# Fitting a Two-Helix Minibinder to a YdhG-like Domain

The surface covered by the binder ran from a loop bearing an exposed phenylalanine along a helix of mixed nonpolar and charged residues, with a tyrosine alongside. It belonged to the target, a YdhG-like domain-containing protein from the Terrabacteria group.

Target sequence: MATNSTADETTDGFTDDERAAMKERAKEVRGKKAKVDPLQDLLEKIAALPDDDRLLAERVHAIVTEVAPALSPKTWYGMPAWAKDGKVVVFVQPASKFKARYATLGFNDDATLDDGDIWATSFAVTQVTPAVEQQIRELVARAAD

Starting binder, 63 residues: SAEEDREVFRRMMRQDQRMGRRLMQKALNAPGVSDEERARFVAEALELILILIDAYREAEARQ

Predicted complex (target, then binder):
């Protein structure tokens, strides 16, 4: 019986990225004692991202600071995130970290994006253009309201 | 104590229940695996979830 399914990594169990994300979350939960500034930690995680992922995360951070300054920076499963009352509202899932075709700008249940009976909570981002930044700005402002 | 355990579980559920459900659902729903392979996959999902539970217990004990 082959343990390697060439069609899908999920048939061999959990990926290294999934295991690493859980371990990062455990470190986040155990707490970075008072000597670790959450903003500094976020900026270091962003700085470590490769080119396009880093640019997206940098722009989202700047946008959050501008239009949703009440959100607090943090990491969440090792990803850049911004939280309200300790609950992540918006996060950036880098393409490089999870071998995806695109980065994801994601919104959790606390994001106030309600719009009728159906609305988007996850967006694929392949390029950070001025038009994309404006869309992100509008989303973040609504999500944080 | 039982109250401390309930508080640990509640904190974890509030912030991480979505990931825990996702890991378990992936294991339970994986296509094309034998019963024995599925049992190992479920056991691994539980181990990963226990990593978080232990982290929450450790954080609570430091209070």
């Amino acid at each position: 019986m082959a343990t390697n399914s060439t069609a899908d990594e999920t048939t061999d169990g959990f990926t290294d990225d999934e295991r690493a994300a859980m371990k990062e979350r455990a470190k986040e939960v155990r707490g970075k004692k008072a000597k670790v500034d959450p903003l500094q930690d976020l900026l270091e995680k962003i700085a470590a991202l490769p080119d396009d992922d880093r640019l997206l995360a940098e722009r989202v951070h700047a946008i959050v600071t501008e239009v949703a300054p009440a959100l607090s920076p943090k990491t969440w499963y090792g990803m850049p995130a911004w939280a309200k009352d300790g609950k992540v509202v918006v996060f950036v899932q880098p393409a490089s970290k999870f071998k995806a075709r695109y980065a994801t700008l994601g919104f959790n249940d606390d994001a106030t994006l309600d719009d009728g009976d159906i609305w988007a909570t996850s967006f694929a981002v392949t390029q950070v253009t001025p038009a994309v930044e404006q869309q992100i700005r509008e989303l973040v402002a609504r999500a944080a309201d | 104590s039982a109250e401390e355990d309930r508080e640990v579980f509640r904190r974890m559920m509030r912030q991480d229940q979505r990931m825990g459900r996702r890991l378990m659902q992936k294991a339970l729903n994986a296509p094309g695996v034998s019963d024995e392979e599925r049992a190992r996959f479920v056991a691994e999902a539980l181990e990963l979830i226990l990593i978080l539970i232990d982290a929450y217990r450790e954080a609570e004990a430091r209070q």

All structures and binding outcomes here were computed, and none was tested by experiment. In each round, substitutions were made in the working design, the best so far, and judged against it.

## The target's loop and adjoining helix

Round 1 made Q15L and K26N in binder helix 1. Q15 had hydrogen-bonded to target R25, while K26 had rested on target F14 and formed a salt bridge with target E18. The variant was predicted to bind far worse than the starting design, which was retained. No reliable pose emerged, but a short, neutral asparagine could not have kept the salt bridge, which may have contributed.

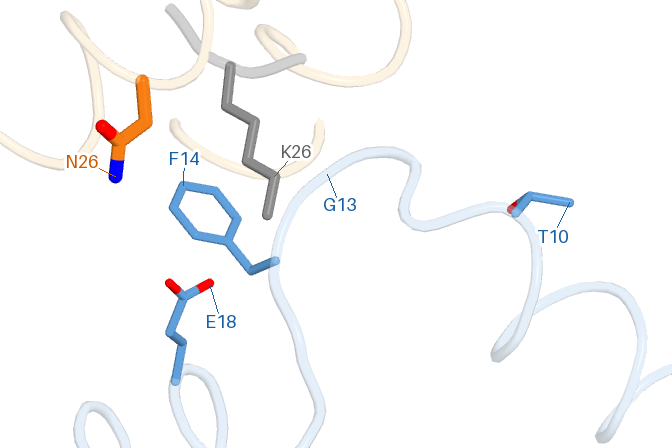
K26N near target T10, G13, F14 and E18, with the old side chain gray, the new one orange and target residues blue. Dashes in these pictures mark polar contacts in a single prediction; the discussion ignores those that don't recur across predictions.

Round 2 paired K26Q, at the same lysine, with L48K in helix 2. Binder L48 had nestled among target F14, R19 and M22. The pair was likely a large setback and was discarded. The binder could not be placed with confidence, plausibly because a positive charge now occupied a nonpolar site beside an arginine, while target E18 lost its charged partner.

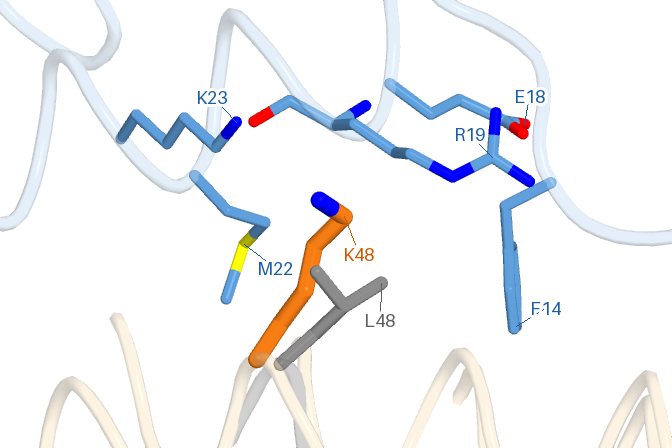
L48K, overlaid on the earlier pose, near target F14, R19 and M22.

Round 3 combined L48S at that site with D16E. Binder D16 had formed a salt bridge with target R25 and a hydrogen bond with target Y77. With both introduced, predicted affinity fell sharply, and neither was kept. The pose was uncertain. Serine probably left the leucine's space unfilled, and glutamate may have been too long despite preserving the charge.

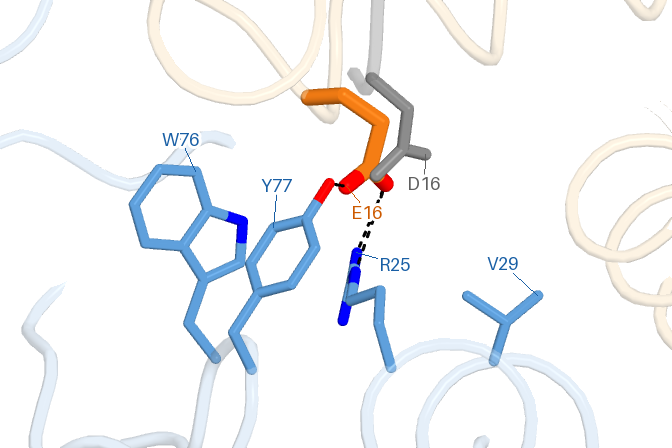
D16E near target R25, V29, W76 and Y77.

Round 4 tested A27Q and E44H. Binder A27 had only grazed target F14, whereas E44 had lain against that ring and paired with target R19. This binder was predicted to hold the target far less well and was set aside. Its contacts could not be resolved, though the lost negative charge or crowding by the glutamine could have been responsible.

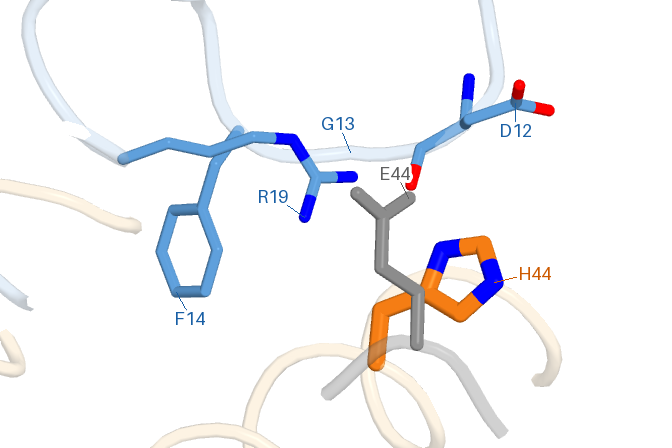
E44H near target D12, G13, F14 and R19.

## Around target M22, R25 and R30

Round 5 introduced D16V and A59Q. Binder D16 had linked target R25 and Y77, and A59 had brushed target V29. The prediction was a severe setback, leaving the working design unchanged. There was no dependable pose to inspect. Valine can form neither of aspartate's polar interactions, which made it the likelier cause.

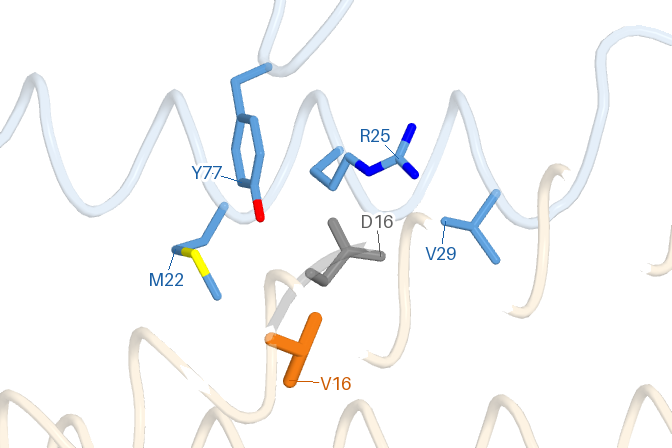
D16V, overlaid on the earlier pose, near target R25 and Y77.

Round 6 made A55E and E58S late in helix 2. Binder A55 had fitted against target A26, V29 and R30, and E58 had formed a salt bridge with that arginine. Computed affinity dropped steeply, and the pair was rejected. No convincing complex formed in the model. Moving the acid to position 55 may have crowded a close approach between helices while giving up an existing ion pair.

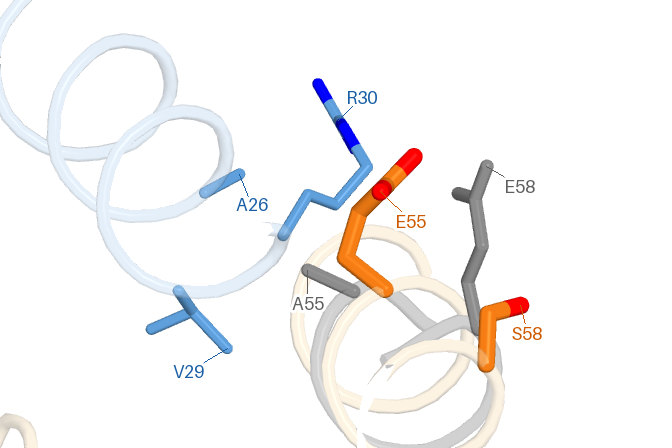
A55E and E58S, overlaid on the earlier pose, near target A26, V29 and R30.

Round 7 combined M19I with V33T. Binder M19 had lain against target M22 and Y77, while V33, in the binder's loop, had scarcely reached target T11. The variant was expected to bind much more weakly and was dropped. Its placement was unreliable. Isoleucine branches close to the backbone and perhaps could not match the reach of a flexible methionine.

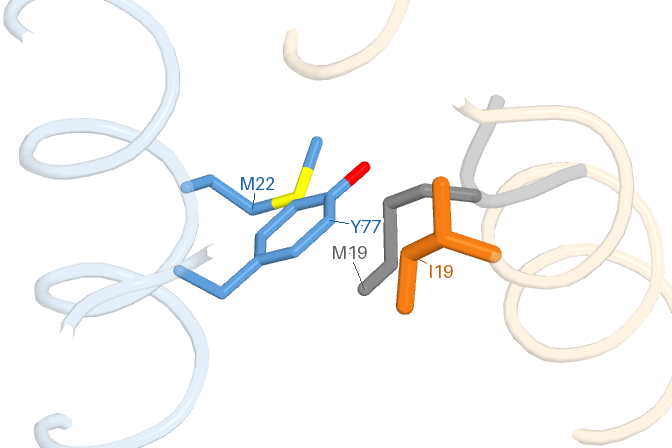
M19I near target M22 and Y77.

Round 8 tried A55Q and R62Y. Binder A55 had faced target A26, V29 and R30, and R62 had made only glancing contact with that arginine. The pair was likely a major step backward, so the starting design remained. Again the pose was unresolved. Both charged and neutral replacements of A55 had now accompanied losses, suggesting a limit on size.

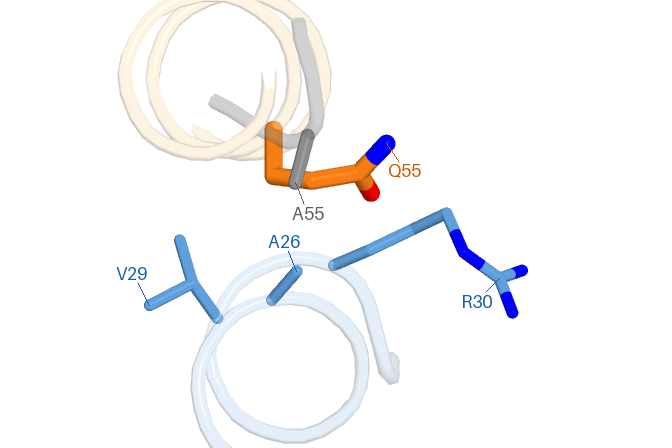
A55Q near target A26, V29 and R30.

## Target E18 and the rim of the interface

Round 9 introduced R22Y in helix 1 and E37Q in helix 2. Neither original residue had kept a steady contact with the target. Predicted affinity rose, and the variant became the working design. Binder Y22 lay against target E18 and hydrogen-bonded to it, while Q37 just brushed target E9. Elsewhere, binder Q15 lost its hydrogen bond to target R25, and L48 its packing against target R19. Tyrosine, offering both a flat ring and a hydroxyl, was a plausible source of the gain, although the substitutions were not tested separately.

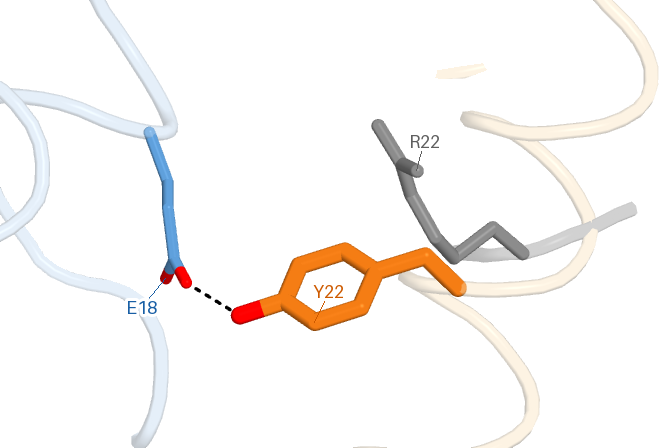
R22Y near target E18.

Round 10 combined the reversal Y22R with F41R. Binder Y22 had engaged target E18, and F41 had covered target G13 and F14. The variant was predicted to bind less well than the working design and was not kept. Binder R22 found no lasting partner, and R41 retained only target G13, though Q15 regained its bond to target R25. Losing the aromatic contacts probably outweighed that recovery.

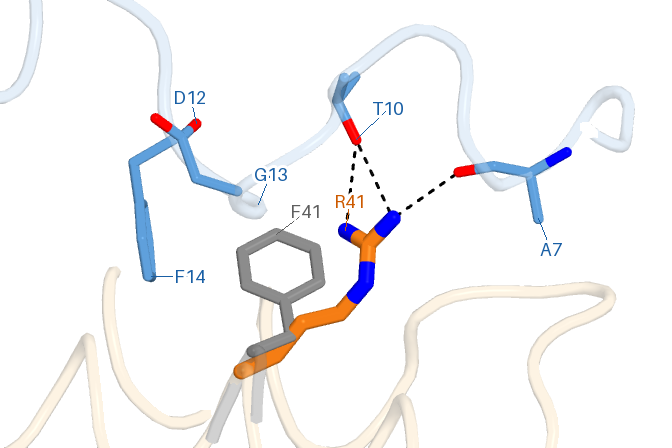
F41R near target D12, G13 and F14.

Round 11 made Q17R and Q37N. Binder Q17 had lacked a consistent partner, and Q37 had skimmed target E9. The pair was likely a wash, so the working design stood. Binder R17 formed a salt bridge with target D109, N37 grazed target D12, and K26 stopped packing against target E18. The new bridge brought no evident net benefit, perhaps because water competes well for peripheral charges.

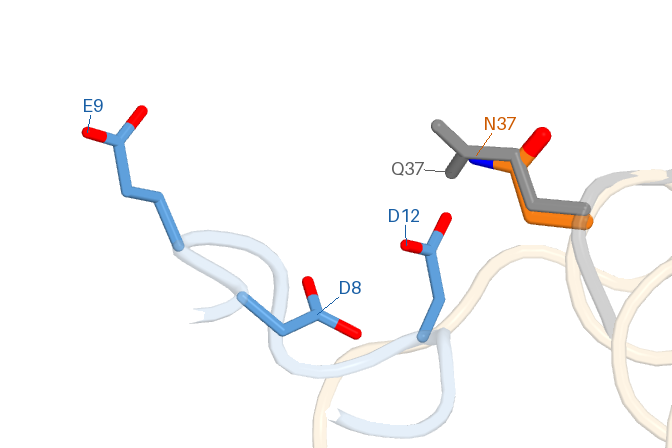
Q37N near target D8, E9 and D12.

## The middle of the target helix and the neighboring strands

Round 12 tested R14E and L52V. Binder R14 had lightly touched target D110, while L52 had sat against target M22, R25 and V29. Modelled affinity held about steady, and neither substitution was adopted. Binder E14 grazed target K87, and V52 packed only against target R25. Binder L48 regained target R19, while E58 lost its packing against target R30. A somewhat smaller nonpolar residue thus seemed tolerable at position 52 in this combination.

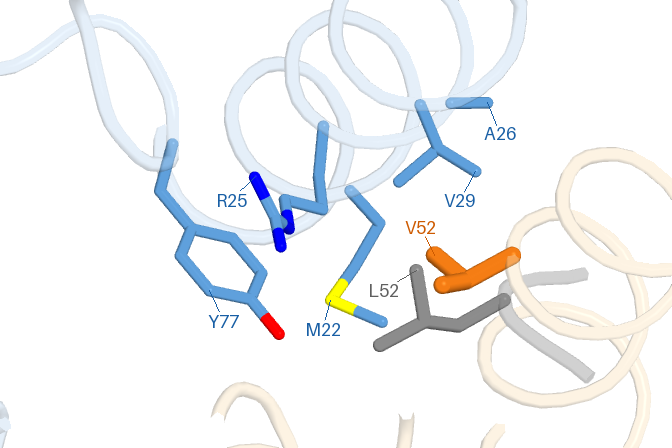
L52V near target M22, R25, A26 and V29.

Round 13 paired L52A, at the same leucine, with L23F. Binder L23 had contacted target F14 and M22. This binder was predicted to bind far worse and was discarded. Its F23 kept both partners and added target E18, but A52 hardly reached target M22. Binder M19 exchanged target M22 for W76 and F98, binder Y22 shifted its packing from target E18 to F98, and binder E58 no longer lay against target R30. Enlarging one residue while shrinking another may have unseated the helices.

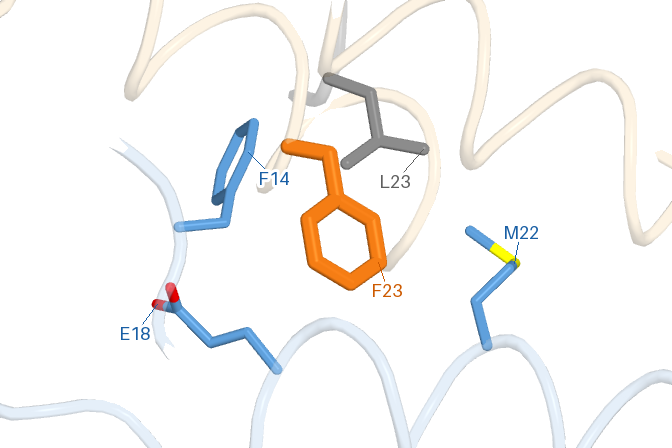
L23F near target F14, E18 and M22.

Round 14 made R18S and L52F. Binder R18 had hydrogen-bonded to target N108, and L52 had spanned target M22, R25 and V29. The pair was likely a serious setback and went no further. No trustworthy pose was obtained. Phenylalanine may have overfilled the site, or serine may have been too short to replace the arginine.

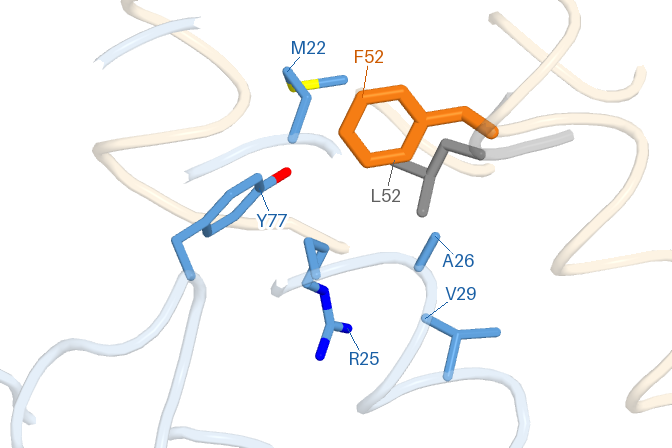
L52F, overlaid on the earlier pose, near target M22, R25 and V29.

Round 15 combined D16V with E44N. Binder D16 had bonded to target R25 and Y77. Binder E44 had touched target F14 and paired with target R19, though close to the like charge of target D12. Predicted affinity fell heavily, and the working design was retained. The complex was too uncertain to interpret, but removing acids opposite two target arginines offered a reasonable explanation.

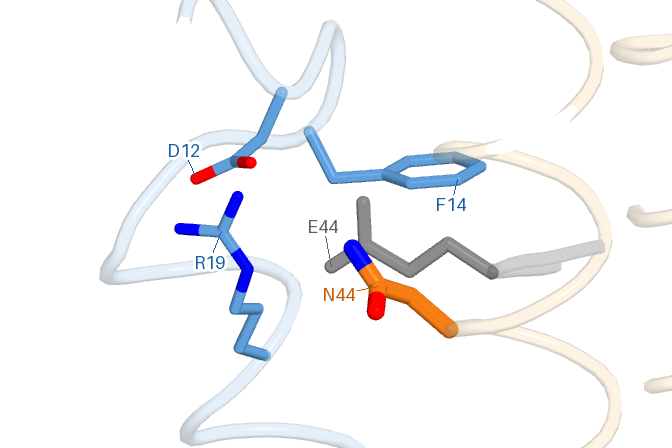
E44N, overlaid on the earlier pose, near target D12, F14 and R19.

Round 16 introduced G20Y and L52I. Binder G20 had made no stable target contact, while L52 had met target M22, R25 and V29. The variant was predicted to bind better and became the working design. Its I52 packed against target M22, R25 and A26, and Y20 found no steady partner. Binder Q15 gained a backbone hydrogen bond to target W76 and packing against target V88. Binder R18 settled onto target W76, while K26 lost its packing against target E18. Either substitution might have adjusted how helix 1 met the target's strands, and replacing glycine may also have steadied that helix.

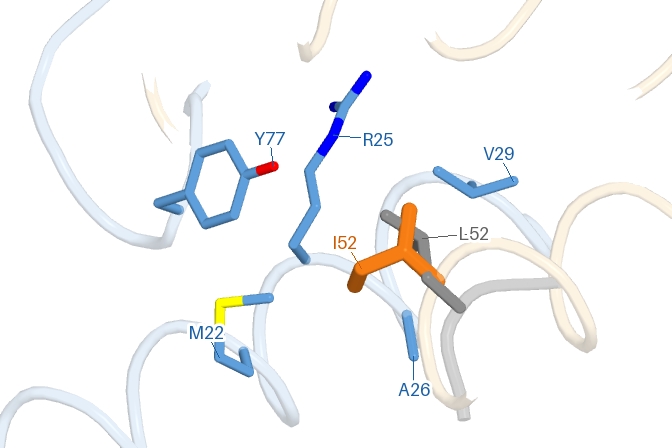
L52I near target M22, R25, A26 and V29.

Round 17 tried Q15K and I52V. Binder Q15 had hydrogen-bonded with target W76 and V88 and lain against target K87 and V88, while I52 had touched target M22, R25 and A26. The pair was likely a setback and was not kept. Binder K15 merely brushed target W76, V52 lost target A26, and R18 ceased packing against target W76. Binder R14 no longer sat near the like charge of target K87. Since valine had been tolerated earlier, lysine was a plausible cause, but valine might also have fallen short of isoleucine.

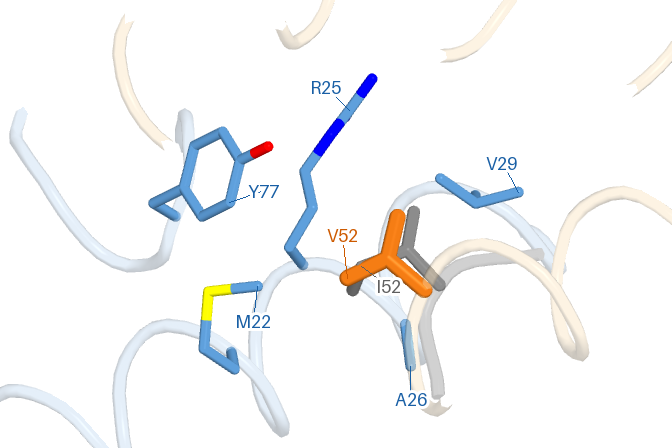
I52V near target M22, R25, A26 and V29.

## The interface as a whole

The best design came from round 16 and carried G20Y, R22Y, E37Q and L52I. It had a confidently modelled interface and was predicted to bind far better than the start.

Final binder: SAEEDREVFRRMMRQDQRMYRYLMQKALNAPGVSDEQRARFVAEALELILIIIDAYREAEARQ

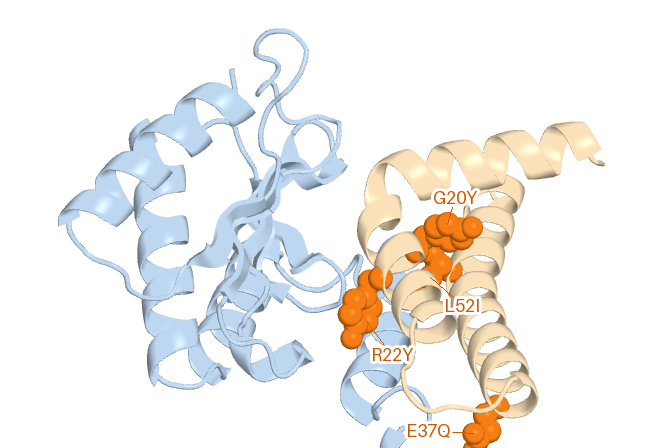
The final complex, with the target pale blue, the binder pale orange and side chains differing from the start as orange spheres.

The predictions favored a nonpolar center, with binder L23, F41, A45 and L48 around target F14, and binder M19, L23, L48 and I52 around target M22. Position 52 appeared to suit a medium aliphatic side chain, position 55 a small one, and position 19 a flexible methionine.

Around this center, they favored complementary polar groups: binder D16 and Y56 at target R25, binder E58 at target R30, and binder Y22 and K26 at target E18. Binder Q15 and R18 extended the interface onto the strands around target W76. Binder E44 also seemed worth retaining, although in the final model it lay against target F14 without its earlier salt bridge.

The predictions disfavored polar residues at binder position 48, alanine or phenylalanine at 52, larger residues at 55, and replacement of Q15, D16, K26 or E44. Because every substitution was tested with a partner, each of these preferences remained an inference.